The target was Pcc1, a fungal protein from leotiomyceta annotated as a transcription factor. The site combined a stretch of strand and the loop following it with nearby helices, giving a largely hydrophobic surface with a few charged side chains. The binder was a 121-residue nanobody. All structures and changes in binding described here were computed from models, and none was measured.

Target sequence: MAIDASQSDFPCSLVIHVPLLDQRLASIAMRALQVDAELSPLVRREFALVSPGAVNGQTIEGDDGFQDIHKTVLRTQYHATTNRMLRVAVNGFIESLGVVLQVVGELDEDILHSGS

Starting nanobody: EVQLVESGGGLVQPGGSLTLSCAASGFTSSIYITAWYRQAPGKKRELVAGIYINGTTKYADSVKGRFTISRDNAKNSVYLQMNSLRAEDTAVYYCAAFKLTFVDDEGYDYWGQGTLVTVSS

Predicted starting complex, target first:
Amino acid sequence: MAIDASQSDFPCSLVIHVPLLDQRLASIAMRALQVDAELSPLVRREFALVSPGAVNGQTIEGDDGFQDIHKTVLRTQYHATTNRMLRVAVNGFIESLGVVLQVVGELDEDILHSGS
Amino acid sequence: EVQLVESGGGLVQPGGSLTLSCAASGFTSSIYITAWYRQAPGKKRELVAGIYINGTTKYADSVKGRFTISRDNAKNSVYLQMNSLRAEDTAVYYCAAFKLTFVDDEGYDYWGQGTLVTVSS
């Protein structure tokens, strides 16, 4: 019996907005994280690329609506059955994001740095 | 409250150098990204350079090899070293700080008032 995939089965949720500083990097990050997702059946996840203005309802001067180039923020929405599962999912996301950022940094060789 | 204060702008000859500073205060949680943007008159604001919480850096193609972003966590400050300046680098430079938000009503982005850089031959 398929009860449903409704939001009521996944009452715990949050949204993470990740600034990636340009649309190309945000798109690469989204694609990498989508492929890497072996989520528990107790967690649902949705990705979108959005403009900085859409994050907090403010327009960054003169850009919205028509151009994907301004969609520099990765919006990640999680829904989970419990807050514990939500925390696990978020911690995994942050870890995966760190790996993606490191790989992009190595590909842009000009941004290699010493230290942490 | 949270404040970002830029300094170091001024008038400089082509080929010259400047160092911009961004001092942050009032933050109670970690900044995920600190970045420099610039806006020339009549143009849209554009990213110049950014530094992520893990130390990874990002540069606009137009400034790669000439500008360097760095961070001093003990001083809550981020710096932009600008070398080999060109007339096209003339703009108001803004420091911005971005936090990861876990609730939509939390502040996502914070901006300074800007510092003017003029490169004039």

Numbering runs sequentially along each chain, without an antibody scheme. In the starting model, binder Y32, I33 and F98 gathered around target P19, while binder L47, Y52 and K58 met target L21. K58 also formed salt bridges with target D22 and D108. In CDR3, binder residues 100 to 102 followed the target strand from L14 to V18, and binder Y108 lay against target H17, P19, V55 and V73. Each mutant was made from the best design so far, called the template, and compared with it.

## Y32L and T101L

Carrying Y32L and T101L, the binder formed a weaker predicted interaction with the target than the template did. In CDR1, Y32 had rested on target V18, P19 and L97, and in CDR3, T101 had hydrogen-bonded to target H17. The mutant could not be placed reliably, so its contacts were unknown. Leucine has neither a flat ring nor a hydroxyl, so either mutation could have been responsible. The starting design remained the template.

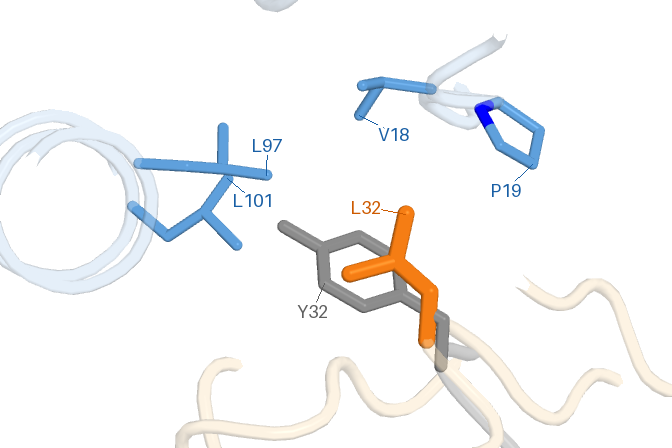
Y32L is shown with the old side chain in gray, the new one in orange, and target V18, P19, L97 and L101 in blue. Dashes in these pictures mark polar contacts in a single prediction; the text goes by what most predictions agree on, which may be fewer bonds.

## D105N and G107K

The D105N and G107K mutant was predicted to bind more avidly than the template. Neither CDR3 position had made a persistent contact before. Afterwards N105 lay against target N56, K107 still had no regular partner, and neighboring binder D104 gained a salt bridge to target R75. Both mutations made an acidic loop less negative, which may have let it settle differently, although their contributions could not be separated. Both were carried forward.

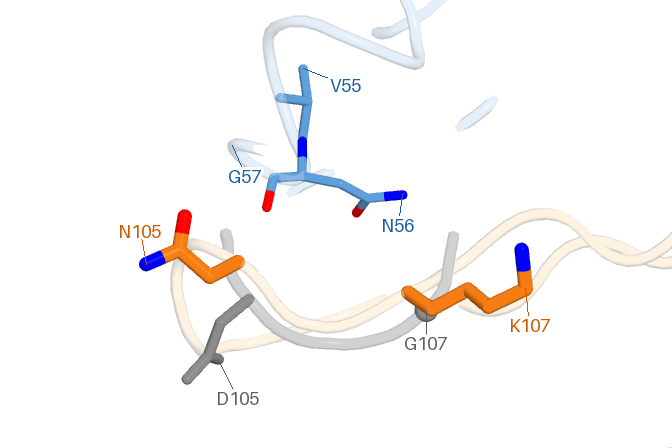
D105N and G107K are shown near target V55, N56 and G57, with the old binder laid onto the new pose.

## F102M

The F102M variant's predicted affinity for the target decreased. In the template, this CDR3 phenylalanine had spanned target L14, I16 and I94. Methionine kept I94 and reached target V90, but lost both strand residues. A thin, flexible chain probably covered this hydrophobic patch less well than a broad, rigid ring. F102 was retained.

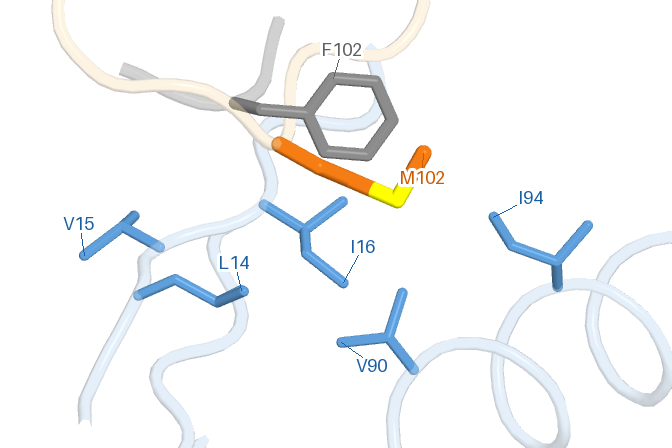
F102M is shown with target L14, V15, I16, V90 and I94.

## Y52L and Y108K

When Y52L and Y108K were introduced into the template, modelled binding was greatly weakened. Y52 in CDR2 had contacted target L20, L21 and L101, and Y108 in CDR3 had contacted target P52 and V73. No trustworthy pose emerged for the mutant. Placing a charge against nonpolar residues was plausibly costly, as was removing a ring from a cluster of leucines, but neither was tested alone. Both mutations were dropped.

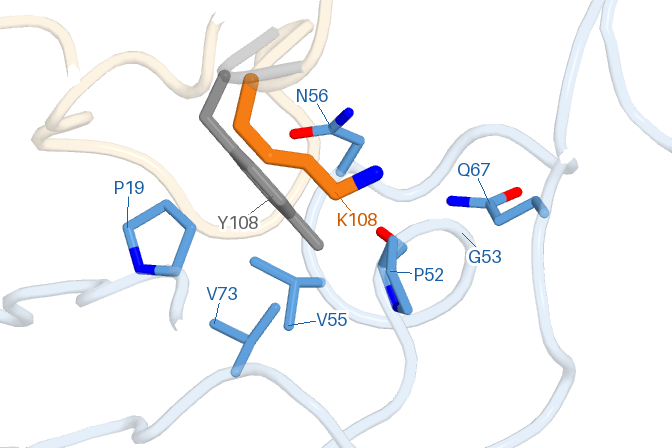
Y108K is shown near target P19, P52, V55, N56 and V73, with the variant laid onto the earlier design's pose.

## Y32F and I33V

Under Y32F and I33V, the computed interface became neither stronger nor weaker. Binder Y32 had touched only target L97 in this template's model, whereas F32 reached V18, P19, L97 and L101. Next to it, shortening I33 to valine kept target L21 but gave up L20. A gain at one position may have offset a loss at the other, or both may have mattered little. The template was unchanged.

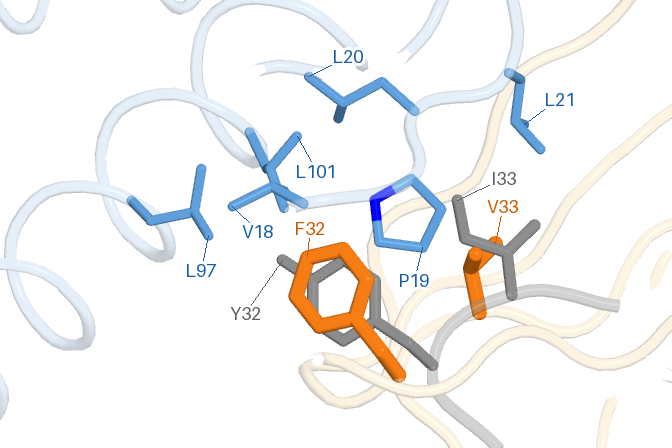
Y32F and I33V are shown with target V18, P19, L20, L21, L97 and L101.

## D104P and Y108N

With D104P and Y108N applied to the binder, predicted binding went down. D104 had leaned on target V15 and paired with target R75, while proline made no lasting contact. At binder position 108, asparagine traded target P52 and V73 for V55 and a backbone hydrogen bond to N56. Elsewhere, binder Y52 picked up target L25. The cost could have come from proline's constraint on the loop, the lost contacts, or a polar amide on a nonpolar patch. Neither mutation was kept.

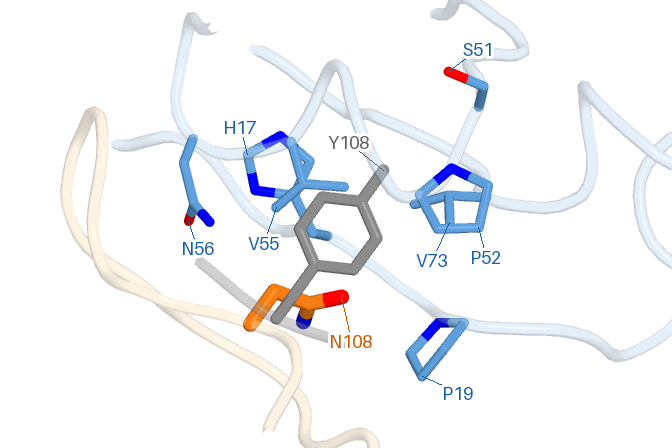
Y108N is shown with target H17, P19, P52, V55, N56 and V73.

## Y59K

Carrying Y59K, the binder formed a predicted interaction that roughly matched the template's. Neither tyrosine nor lysine at this CDR2 position engaged the target consistently. That probably explained why so large a chemical change was tolerated right beside the heavily involved binder K58. The template kept Y59.

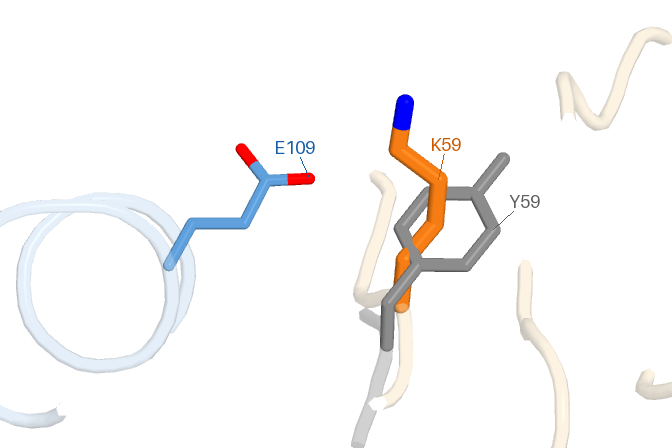
Y59K is shown with target E109.

## Y108V

The Y108V mutant was expected to bind the target more avidly than the template. Tyrosine had touched target P52 and V73, whereas valine sat on P52 and V55 and made a backbone hydrogen bond to target N56. The surrounding loop joined in: binder N105 formed a main-chain hydrogen bond with target V55, and binder K107 and D109 both met target N56, the latter through a hydrogen bond.

A smaller side chain seemingly let CDR3 approach this part of the target. Asparagine had made the same backbone bond, but it was polar and had come with D104P. Y108V became part of the template.

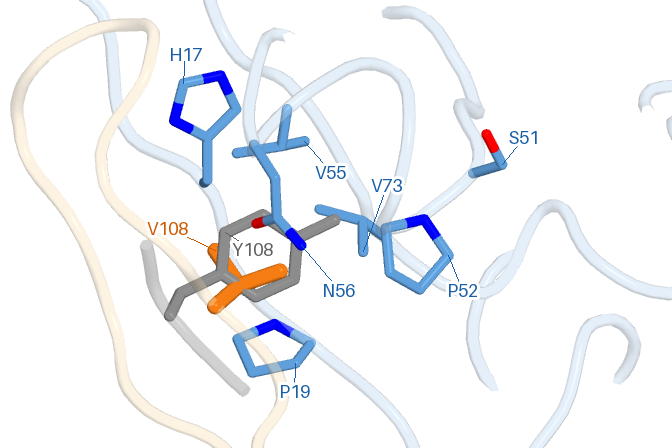
Y108V is shown with target H17, P19, P52, V55, N56 and V73.

## Y32F and V108I

With Y32F and V108I, the variant's computed affinity increased. F32 kept the tyrosine's contacts with target V18, P19 and L101 and added L97. I108 preserved everything valine had done and extended to target P19 and V73. Binder N54 also gained target L101, while binder K107 lost target N56.

Both mutations plausibly improved the hydrophobic fit, one by removing a hydroxyl and the other by adding a carbon. Y32F had been neutral alongside I33V, but it was never tested alone, so the credit stayed with the pair. Both were carried forward.

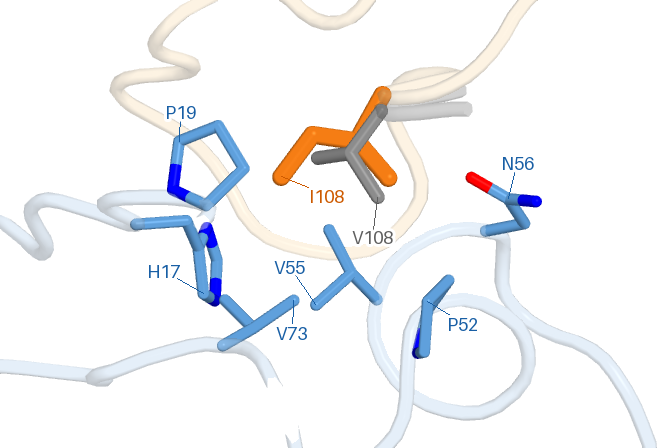
V108I is shown with target H17, P19, P52, V55, N56 and V73.

## L100M

When L100M was introduced into the template, predicted binding was left essentially unchanged. The CDR3 leucine had rested on target V18, and methionine did so too while stretching to target L97. The extra reach may have been offset by the cost of ordering a more flexible chain. L100 stayed.

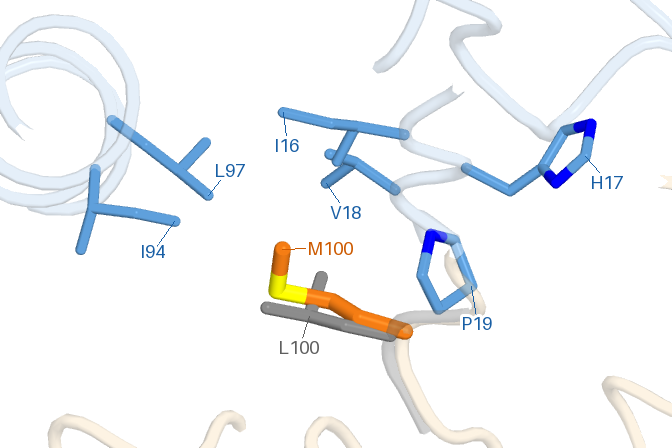
L100M is shown with target I16, V18, I94 and L97.

## N105E and D109N

Under N105E and D109N, the modelled interface was about as strong as before. Like the asparagine it replaced, E105 made a main-chain hydrogen bond with target V55 and touched target G57. N109 preserved the aspartate's hydrogen bond to target N56. Backbone bonding can survive a side-chain swap, and an amide can accept a hydrogen bond as a carboxylate does, which likely explained the tolerance. Binder V103 lost its backbone bond to target H17 with no evident net cost. Neither mutation was adopted.

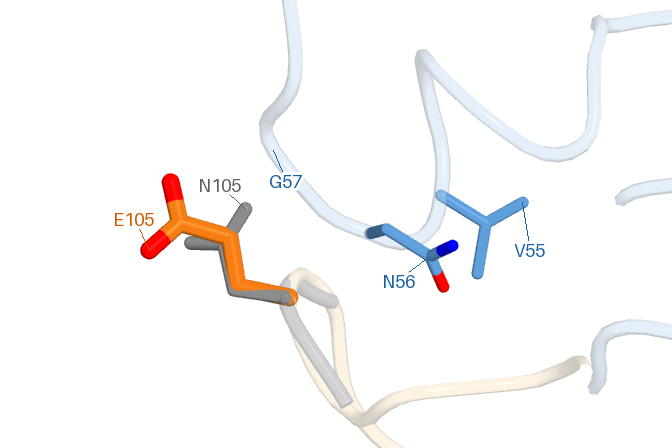
N105E is shown with target V55, N56 and G57.

## G50R

With G50R applied to the binder, predicted binding stayed flat. This CDR2 glycine had only grazed target L21. Arginine lay against L21, hydrogen-bonded to the backbone of target L20 and formed a salt bridge with target D22. Binder K58 also gained contacts with target V104, and binder F98 with L21.

However, binder I33 lost target P19, and binder Y52 lost both its contact with L20 and its hydrogen bond to the L21 backbone. The arginine appeared to exchange one set of interactions for another of similar worth, and it was not kept.

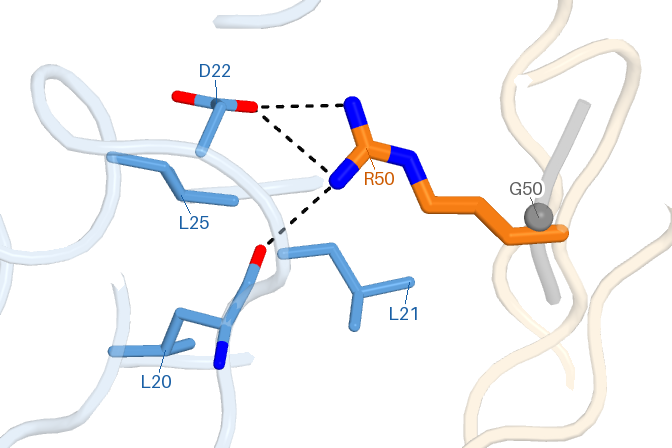
G50R is shown with target L20, L21, D22 and L25.

## Y59R and F98Y

Carrying Y59R and F98Y, the binder formed a computed interaction comparable to the template's. Binder position 59 again had no regular partner. In CDR3, Y98 rested on target P19 as phenylalanine had, and its hydroxyl apparently added nothing useful. The template stood.

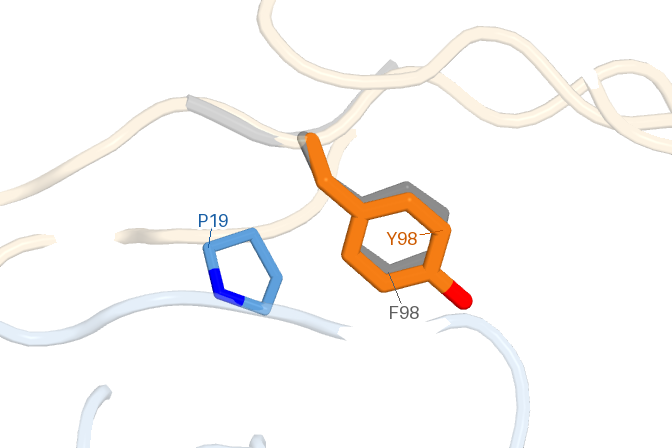
F98Y is shown with target P19.

## Y59H and F98L

The Y59H and F98L mutant was predicted to bind much as the template did. H59, like the tyrosine, made no persistent contact, and L98 maintained the phenylalanine's contact with target P19. This suggested that binder position 98 could manage with a nonpolar side chain lacking a ring. Neither mutation was taken up.

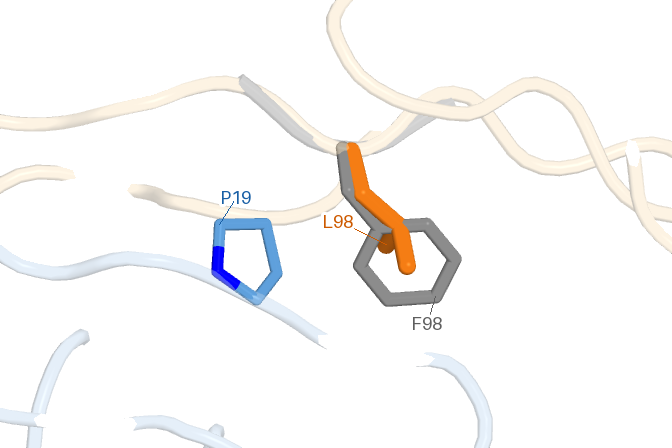
F98L is shown with target P19.

## L100I

The L100I variant's predicted affinity was maintained. Both isomers contacted target V18. Elsewhere, binder I108 gained target H17 and binder T56 lost target G105. Together with the methionine result, this implied that position 100 was fairly indifferent to the shape of a medium-sized hydrophobic side chain. Leucine was retained.

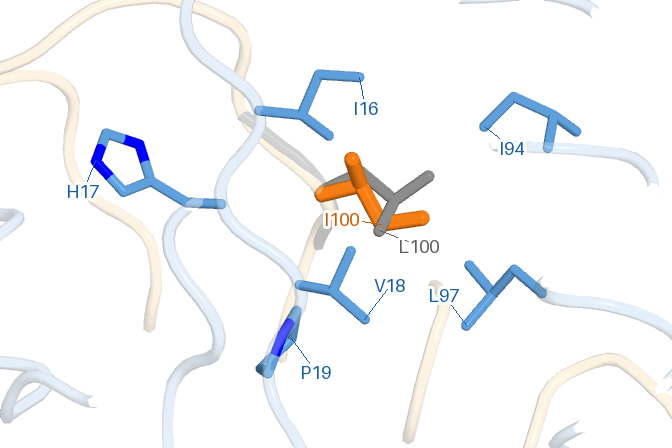
L100I is shown with target I16, H17, V18 and L97.

## G50S and D104L

When G50S and D104L were introduced into the template, modelled binding hardly changed. S50 only brushed target L21, as glycine had. L104 gave up the aspartate's hydrogen bond to target H17 and salt bridge to target R75, and settled against target V15.

Binder I33 and Y52 lost the same contacts as with G50R, while binder K58, F98 and L100 gained contacts with target V104, L21 and L97, respectively. The R75 salt bridge therefore looked replaceable, at least when other contacts compensated. The pair was not carried forward.

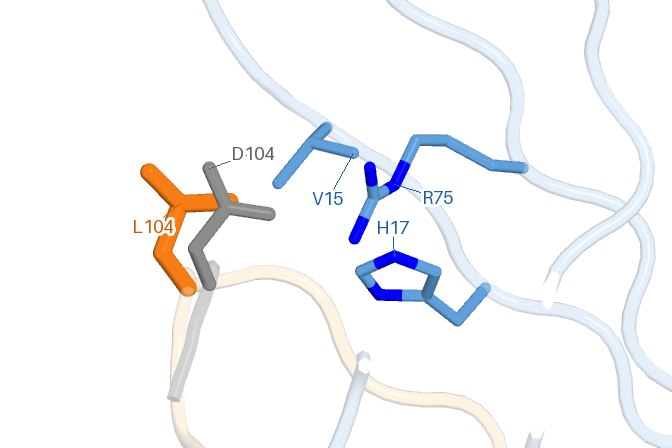
D104L is shown with target V15, H17 and R75.

## The final design and what the target favored

The best design was the template established by Y32F and V108I. It differed from the start by Y32F, D105N, G107K and Y108I, and was predicted to bind far better, with a confidently modelled interface.

Final nanobody: EVQLVESGGGLVQPGGSLTLSCAASGFTSSIFITAWYRQAPGKKRELVAGIYINGTTKYADSVKGRFTISRDNAKNSVYLQMNSLRAEDTAVYYCAAFKLTFVDNEKIDYWGQGTLVTVSS

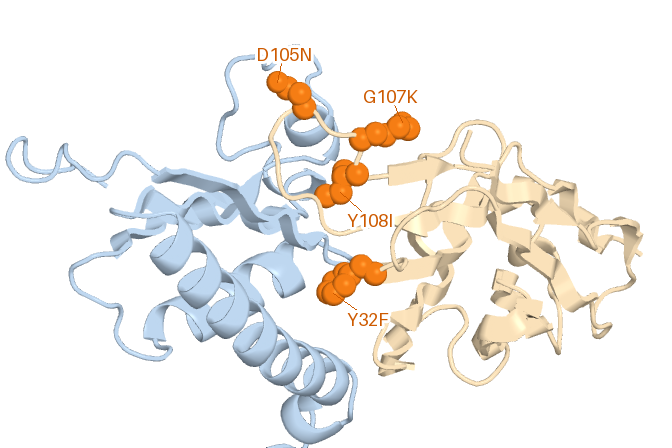
The final complex is shown with the target in pale blue, the binder in pale orange, and the side chains that differ from the start as orange spheres.

The predictions favored hydrophobic coverage of target V18 through L21 and the helical L97 and L101, supplied chiefly by binder F32, I33 and Y52, with binder K58 pairing with target D22 and D108. Along the target strand, they favored phenylalanine over methionine at binder position 102, beside target I16, and the best model held target H17 through hydrogen bonds from binder T101, V103 and D104. At binder position 108 they preferred a branched aliphatic side chain against target P52 and V55, with isoleucine also reaching P19 and V73. This went with a less acidic CDR3 that hydrogen-bonded to target V55 and N56.

The models tolerated every residue tried at binder positions 50 and 59, other hydrophobic or aromatic residues at 98 and 100, and the paired polar swaps at 105 and 109. Adding a salt bridge did not by itself improve predicted binding. Besides F102M, the changes to avoid were Y32L with T101L, D104P with Y108N, and above all Y52L with Y108K. Each of those pairs removed an aromatic ring from the interface, although in none could the loss be assigned to one mutation.